# Shaping an antibody against an acyl-CoA-binding protein

The target is an acyl-CoA-binding protein from Flavobacteriaceae, one of a family of small helical proteins that carry activated fatty acids. The site spans helices and adjoining loops, where prolines and other hydrophobic residues lie among charged ones.

Target sequence: MNRAFDEAVRLASNTAKKLPPDIRLALYARYKHATQRNHIVAFDQLADNDLRGAFKYNAMIQVRGLSITEAKVEYIDLVNMHIRD

Starting antibody Fv: VH: DVQLQESGPSLVKPSQTLSLTCSVTGDSITSGSWSWIRKFPGNRLEYMGYVDDSGDPYYNPSLKSRISITRDTSKNQYYLDLNSVTTEDTATYYCANYFLQYWGQGTLVTVSA VL: DIVLTQSPATLSVTPGNSVSLSCRASQSVIIFLHWYQQKSHESPRLLIKYASQLESGIPSRFRGRGRGTRFRLSINSVETEDFGMYFCQQSVTLSKTFGGGTKLEIK

A model of the two together, with the target as the first chain:
Amino acid sequence: MNRAFDEAVRLASNTAKKLPPDIRLALYARYKHATQRNHIVAFDQLADNDLRGAFKYNAMIQVRGLSITEAKVEYIDLVNMHIRD
Amino acid sequence: DVQLQESGPSLVKPSQTLSLTCSVTGDSITSGSWSWIRKFPGNRLEYMGYVDDSGDPYYNPSLKSRISITRDTSKNQYYLDLNSVTTEDTATYYCANYFLQYWGQGTLVTVSA
Amino acid sequence: DIVLTQSPATLSVTPGNSVSLSCRASQSVIIFLHWYQQKSHESPRLLIKYASQLESGIPSRFRGRGRGTRFRLSINSVETEDFGMYFCQQSVTLSKTFGGGTKLEIK
Repeated sequence: MNRAFDEAVRLASNTAKKLPPDIRLALYARYKHATQRNHIVAFDQLADNDLRGAFKYNAMIQVRGLSITEAKVEYIDLVNMHIRD
Repeated sequence: DVQLQESGPSLVKPSQTLSLTCSVTGDSITSGSWSWIRKFPGNRLEYMGYVDDSGDPYYNPSLKSRISITRDTSKNQYYLDLNSVTTEDTATYYCANYFLQYWGQGTLVTVSA
Repeated sequence: DIVLTQSPATLSVTPGNSVSLSCRASQSVIIFLHWYQQKSHESPRLLIKYASQLESGIPSRFRGRGRGTRFRLSINSVETEDFGMYFCQQSVTLSKTFGGGTKLEIK
């Protein structure tokens, strides 16, 4: 699990792809929940006006009931769907 | 506080390009991303695509070869062009924000010889 | 592509009773499942976003739940203004597929 999650984080931080706003918010929320810390990877994807703090707060509501493992699994799934080729 | 309004022709002939305008008030189109959706007879909805806050378009793969979504920030408008239409493109066309919270009233476009 | 199957196609209910509408996805959409209401001659109205989050201005009698491939919209004590079409929609892929709809009608 942690190796797969770490690889997914590396892919997301290095991608040149511009992801849809709600997918970027979902990655942000799951990363923050899974690591319980501020890290740079998901945040760099959140620079535009669709990604203001109110949207970030609402995205964190989505992950409140997830375990750390569940947040990592969903993060990996989103990366596989949108980033990994 | 955001309002969207579709405008354009209600009748288009087969093989022509269907062209619609969405006028946005209450916010700048550069502050978000903006969608086109259509509803066919028989209550089938189809998401067509969006233009992001930088002006880059993203399309439903089913339409990719025929669709163009563009914007004009000076007019606060964004546009749908659908090429080579057939009678199967007859639908009510809606503009909406990316998160589909604010919708225009919709405009019926009929494709008929 | 992701197919969303809504059931039942039509649901008849007496006002005051509660109902539950189903949406099943052909593959996981995680929580990227949204619910819309559309009444005759009106635009769609967002009710529930991200499976369970009530949109601002929507009455609390509407509730969404689900994750993965199976989702439900519940309406407690249906009111006369609730009759119309209900659509689910996934946002995990660019096709952003809508379900075929459930018609909620008076019994």

Every structure and binding outcome here comes from computation rather than measurement. Numbering is sequential along each chain. Antibody residues are marked heavy or light, and unmarked residues belong to the target.

At the start, heavy Tyr98 and Phe99 sit against Asp22, while heavy Asp52 and Asp53 form salt bridges with Lys18. The light chain reaches Gln62, Leu78 and Met81. Each step mutates the parent, the best design so far, and is judged against it.

## 1. What does heavy G32H do in CDR-H1?

Heavy G32H is predicted to bind worse. The glycine only grazes Asp50, whereas histidine hydrogen-bonds to it, and heavy Tyr98 gains contact with Pro20. These additions do not explain the decline, and the parent stays.

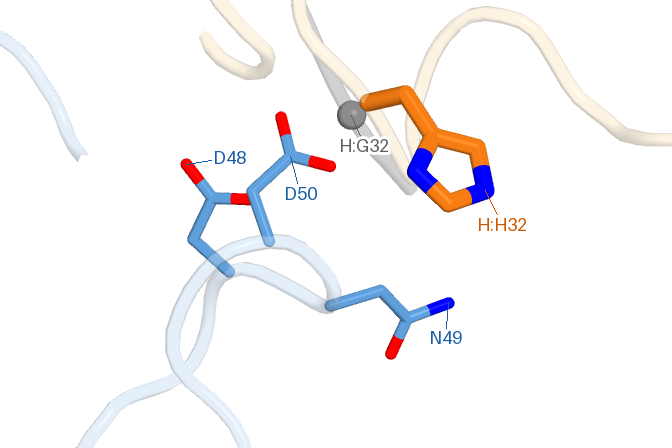
Heavy G32H near Asp48, Asn49 and Asp50, with the old side chain gray, the new one orange and target residues blue. In every panel, a dashed line is a polar contact in that particular model; the description keeps to bonds found in a majority of the models.

## 2. How does light I31V/F32L fare?

Light I31V/F32L is predicted to improve binding and becomes the parent. In CDR-L1, valine rests against Gln62 as isoleucine did. Leucine gives up the ring's packing against Ile23, Ala26 and Leu78, making only glancing contacts.

Elsewhere, light Arg67 gains contact with Leu66 and a hydrogen bond to the Gln62 backbone, while heavy Asp53 bonds to the Asn49 backbone. Smaller side chains may let the antibody settle more comfortably, though neither mutation is tested alone.

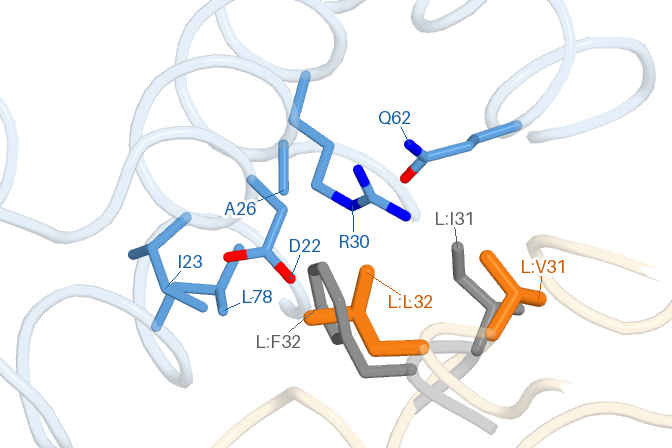
Light I31V/F32L with target residues including Ile23, Ala26, Gln62 and Leu78.

## 3. What comes of two acids, heavy S33D and light L32E?

Heavy S33D/light L32E is predicted to bind far worse and is dropped. Heavy Asp33 touches Pro21 but lacks the serine's hydrogen bond to Asp50. Light Glu32 replaces a loosely engaged leucine with a negative charge near Asp22. Repulsion is a plausible cause, but either mutation could contribute.

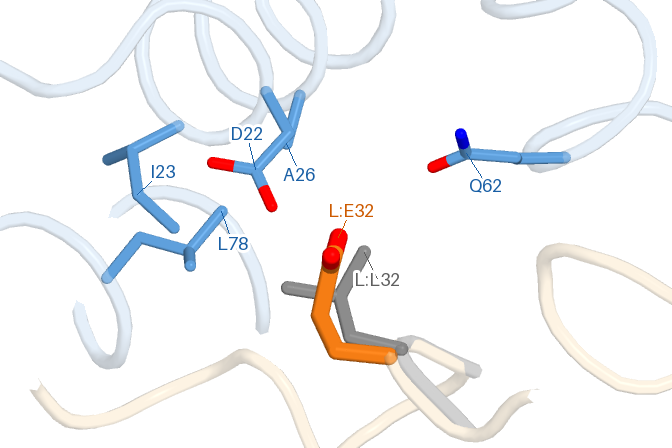
Light L32E beside Asp22, Ile23, Ala26, Gln62 and Leu78.

## 4. How does CDR-L3 respond to light V92I/L94Q?

Light V92I/L94Q is superior by the score and is carried forward. Isoleucine keeps the valine's contact with Met81 and backbone hydrogen bond to His82, and also reaches Leu78. Light Gln94 has no stable partner, where leucine brushed Pro20. Fuller hydrophobic packing is a likely contributor, but the gain belongs to the pair.

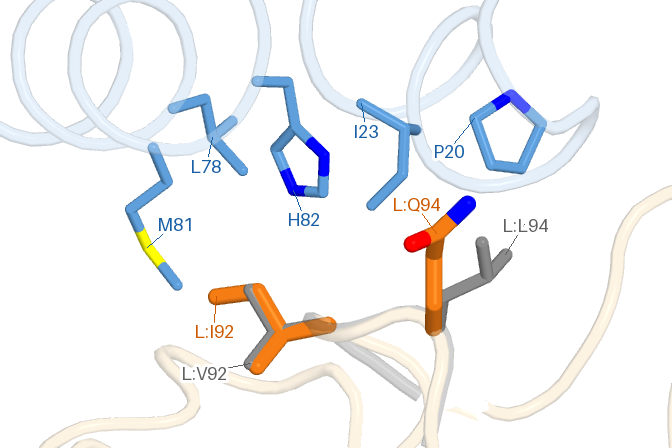
Light V92I/L94Q with Pro20, Ile23, Leu78, Met81 and His82.

## 5. What happens with heavy Y98Q?

Heavy Y98Q is predicted to impair binding, so this CDR-H3 tyrosine stays. It lies against Pro21 and Asp22 and hydrogen-bonds to the latter, while glutamine retains only Pro21. Heavy Ser33 also loses its bond to Asp50. Glutamine can donate hydrogen bonds, but seems to lack the reach needed here.

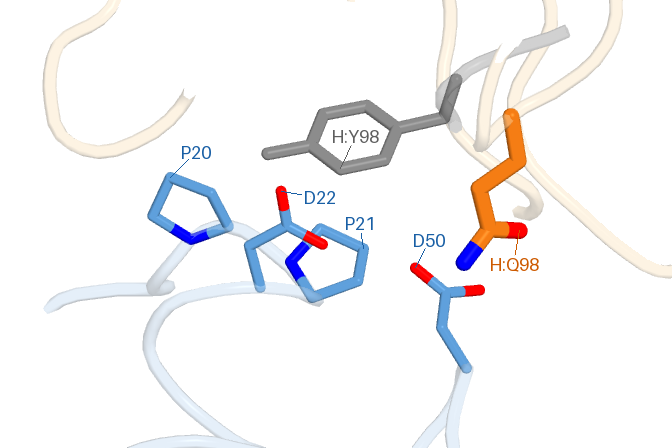
Heavy Y98Q beside Pro20, Pro21, Asp22 and Asp50.

## 6. What is the effect of heavy S31F with light I92V?

Heavy S31F/light I92V is predicted to diminish binding and is set aside. In CDR-H1, phenylalanine skims Asn49, Asp50 and Arg52 much as serine does. The shorter light Val92 loses Leu78, and heavy Phe99 slips off Pro21. The lost packing may account for the result.

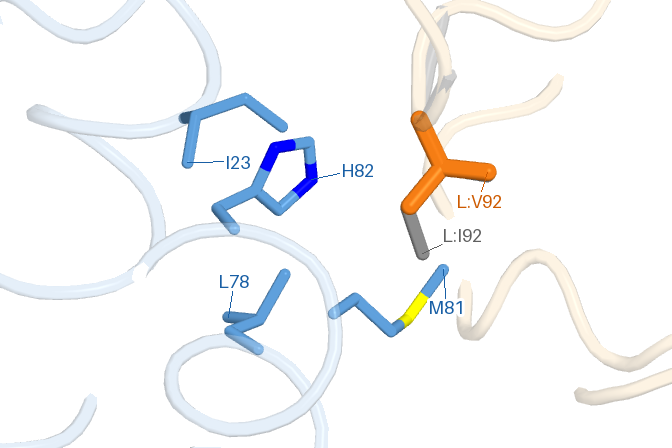
Light I92V with Ile23, Leu78, Met81 and His82.

## 7. What does heavy F99M change in CDR-H3?

Heavy F99M is predicted to be harmful and is not kept. Phenylalanine nestles among Pro21, Asp22, Leu25, Asp50 and Phe55, but methionine makes no lasting contact. The bond from heavy Ser33 to Asp50 goes too. Both side chains are hydrophobic, which suggests that the ring's broad, rigid shape matters.

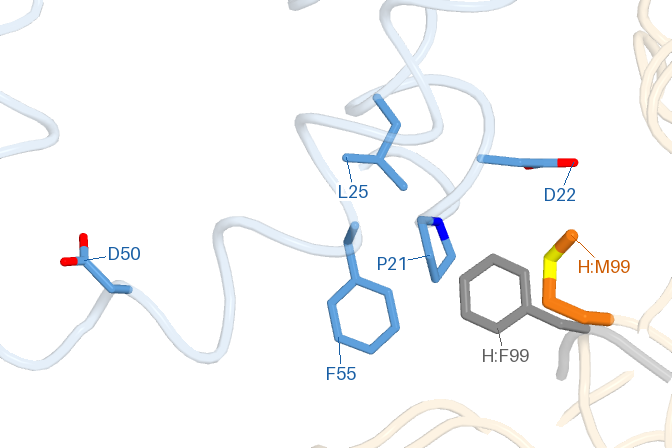
Heavy F99M among Pro21, Asp22, Leu25, Asp50 and Phe55.

## 8. Where do heavy Y50I and light K96E lead?

Heavy Y50I/light K96E is far inferior by the score, and the parent stands. In CDR-H2, isoleucine loses the tyrosine's contact with Pro20. In CDR-L3, the charge reversal removes a salt bridge to Asp22.

The heavy chain's acids also change partners: heavy Asp52 and Asp53 leave Lys18, heavy Asp56 takes it up, and heavy Asp52 turns to Arg24. Losing the positive charge beside Asp22 probably hurts, though its share is unknown.

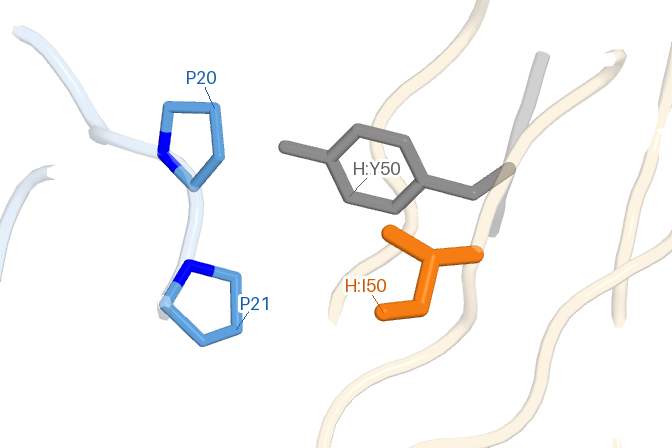
Heavy Y50I next to Pro20 and Pro21.

## 9. How do heavy Y50P and light Y50T fare together?

Heavy Y50P/light Y50T is predicted to impair binding severely and is discarded. In the parent, heavy Tyr50 meets Pro20, and light Tyr50 in CDR-L2 meets Asp22 and Gln62. The mutant cannot be placed reliably on the target, so its contacts are unknown. Removing two aromatic rings could be costly, and proline may also distort the backbone.

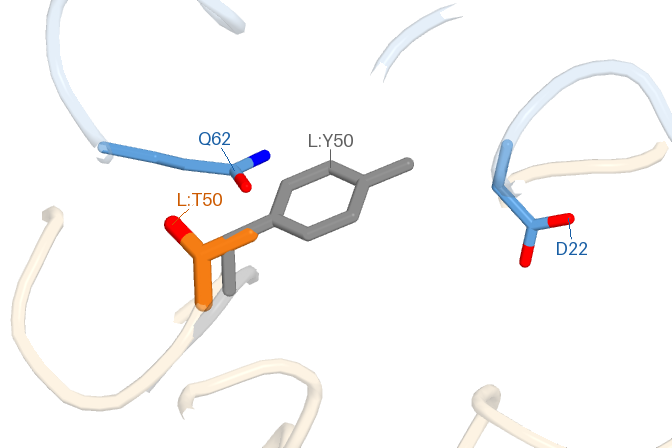
Light Y50T with Asp22 and Gln62.

## 10. What comes of two bases, heavy Y50K and light I92R?

Heavy Y50K/light I92R is predicted to bind much worse, leaving the parent in place. The antibody docks differently. Heavy Lys50 pairs with Glu70 instead of touching Pro20, and light Arg92 lies against Gln62 instead of Leu78, Met81 and His82. The new salt bridge apparently cannot make up for the original arrangement.

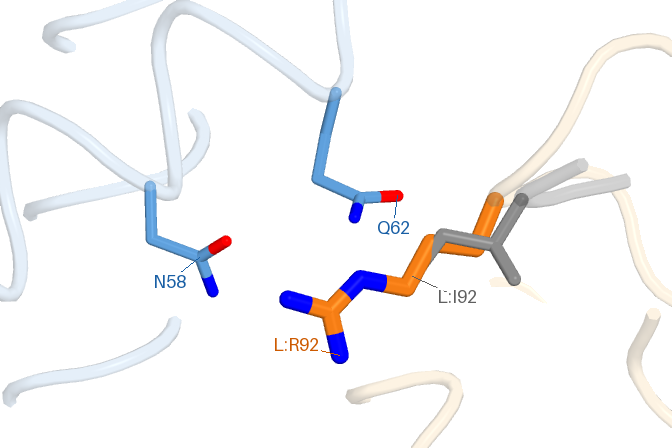
Light I92R near Asn58 and Gln62, with the old binder laid onto the new pose.

## 11. What follows from heavy S31R with light I92S?

Heavy S31R/light I92S is inferior by the score and is dropped. Heavy Arg31 remains on the fringe by Asn49 and Asp50, and heavy Asp56 replaces heavy Asp53 at Lys18. Light Ser92 keeps the backbone bond to His82 but loses Leu78 and Met81. A small polar side chain seems poorly suited to those greasy neighbours.

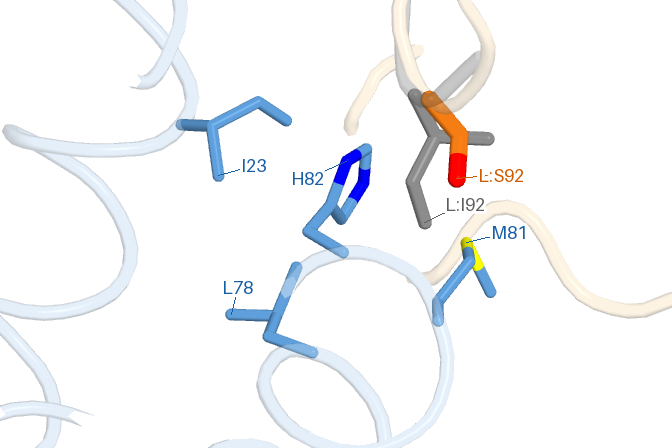
Light I92S beside Ile23, Leu78, Met81 and His82.

## 12. What do heavy Y50W and light I92L bring?

Heavy Y50W/light I92L is predicted to diminish binding and is not adopted. Tryptophan preserves the contact with Pro20, while Lys18 again switches from heavy Asp53 to heavy Asp56. Leucine holds Met81 and His82 but misses Leu78. As it is an isomer of isoleucine, the position of the branch may matter, although tryptophan could share the blame.

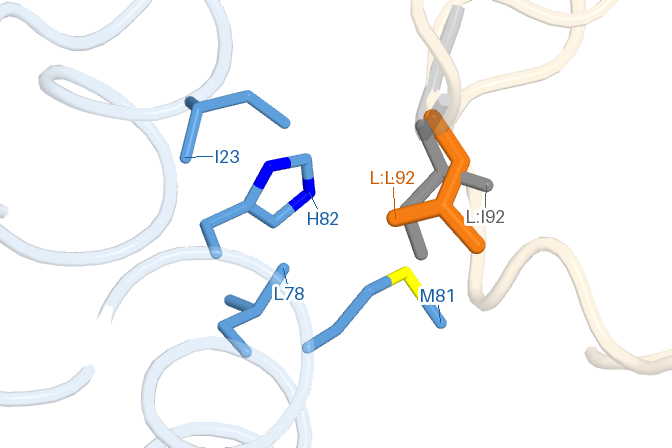
Light I92L near Ile23, Leu78, Met81 and His82.

## 13. How does heavy G32P/D53F compare?

Heavy G32P/D53F is predicted to be about neutral, and the parent is retained. Neither new residue engages the target steadily. The glycine's faint touch on Asp50 goes, as do heavy Asp53's bonds to Lys18 and Asn49 and heavy Phe99's contact with Asp22. Two changes may compensate: an acid no longer sits near Asp48 and Asp50, and heavy Asp56 picks up Lys18.

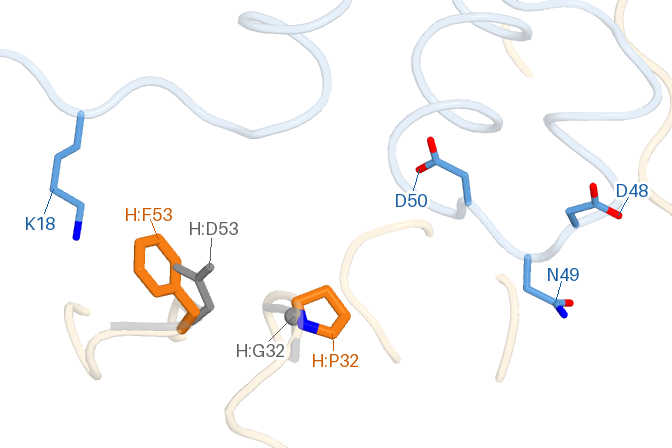
Heavy G32P/D53F with Lys18, Asp48, Asn49 and Asp50.

## 14. What happens with heavy S31G/F99Q?

Heavy S31G/F99Q is predicted to be very harmful and is rejected. Glycine gives up only marginal contacts, but glutamine loses all of the phenylalanine's packing, including Pro21, Leu25 and Phe55. Heavy Ser33 also releases Asp50, light Tyr50 leaves Asp22, and Lys18 trades heavy Asp53 for heavy Asp56. Together with step 7, this points to the missing ring as a likely cause.

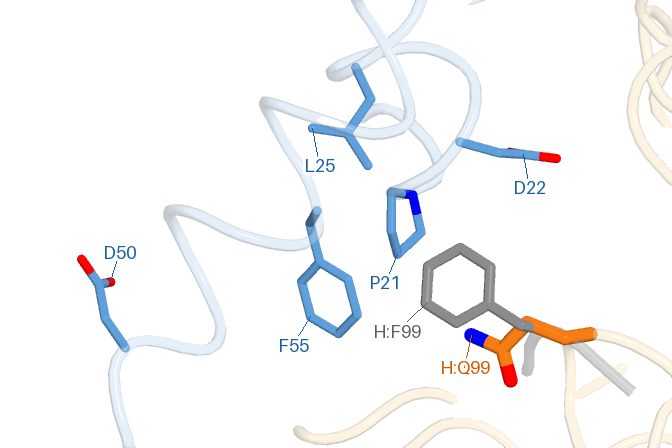
Heavy F99Q among Pro21, Asp22, Leu25, Asp50 and Phe55.

## 15. What is the effect of light V31I/Y50F?

Light V31I/Y50F is predicted to bind worse, so neither mutation stays. Despite an added carbon and a removed hydroxyl, both positions still touch Gln62, and the ring still meets Asp22. The contacts offer no explanation.

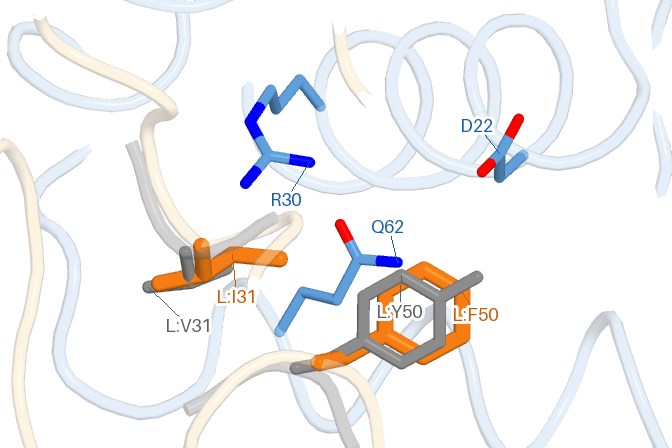
Light V31I/Y50F with Asp22, Arg30 and Gln62.

## 16. What does heavy S33W do in CDR-H1?

Heavy S33W is predicted to boost binding and becomes the parent. The serine's hydrogen bonds to Asp50 give way to an indole ring lying against Pro21, Asp22, Leu25 and Phe55. The antibody shifts, and heavy Tyr50 now presses on Asp22, hydrogen-bonding to its side chain and backbone. Heavy Asp52, Asp53 and Ser54 all lose Lys18, a cost that the new packing and bonds appear to outweigh.

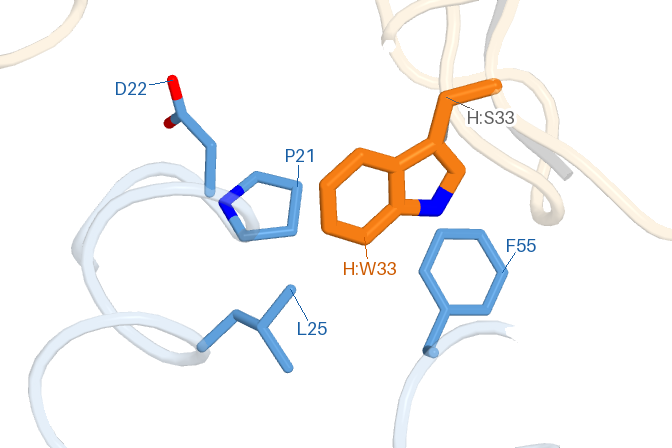
Heavy S33W with Pro21, Asp22, Leu25 and Phe55, the old binder laid onto the new pose.

## What this target wants

The best design combines heavy S33W with light I31V/F32L/V92I/L94Q. It is predicted to bind far better than the start, and its interface is modelled with confidence.

Final sequence: VH: DVQLQESGPSLVKPSQTLSLTCSVTGDSITSGWWSWIRKFPGNRLEYMGYVDDSGDPYYNPSLKSRISITRDTSKNQYYLDLNSVTTEDTATYYCANYFLQYWGQGTLVTVSA VL: DIVLTQSPATLSVTPGNSVSLSCRASQSVIVLLHWYQQKSHESPRLLIKYASQLESGIPSRFRGRGRGTRFRLSINSVETEDFGMYFCQQSITQSKTFGGGTKLEIK

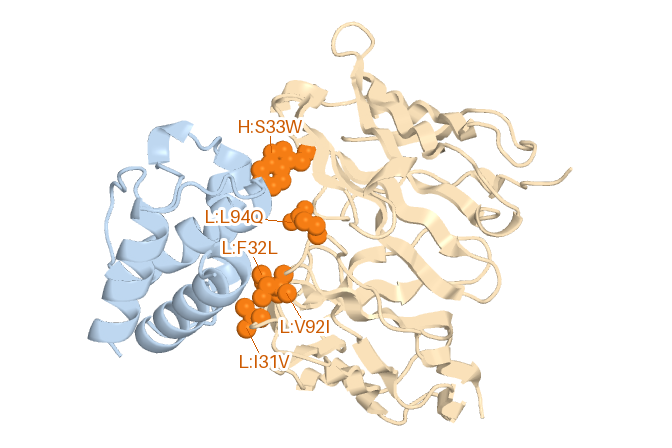
The final complex, with the target pale blue, the binder pale orange and side chains that differ from the start as orange spheres.

The predictions favor aromatic rings across the patch from Pro20 to Phe55. Heavy Trp33 covers Pro21, Leu25 and Phe55, heavy Tyr58 covers Pro20 and Pro21, and heavy Phe99 ends up against Phe55 and Asn58. Asp22 is best met by hydrogen-bond donors and a positive charge, supplied by heavy Tyr50, heavy Tyr98, light Gln94 and light Lys96.

On the light chain, they favor isoleucine at position 92 to span Leu78 and Met81, and the compact pairing of light Val31 and Leu32. Light Tyr50 holds Asn58, Ile61 and Gln62. These preferences rest on paired mutations and are less certain.

The predictions argue against acids near Asp22, against removing the rings at heavy positions 98 and 99, and against short or polar residues at light position 92. Salt bridges to Lys18 appear dispensable, and an extra polar contact alone does not promise a better design.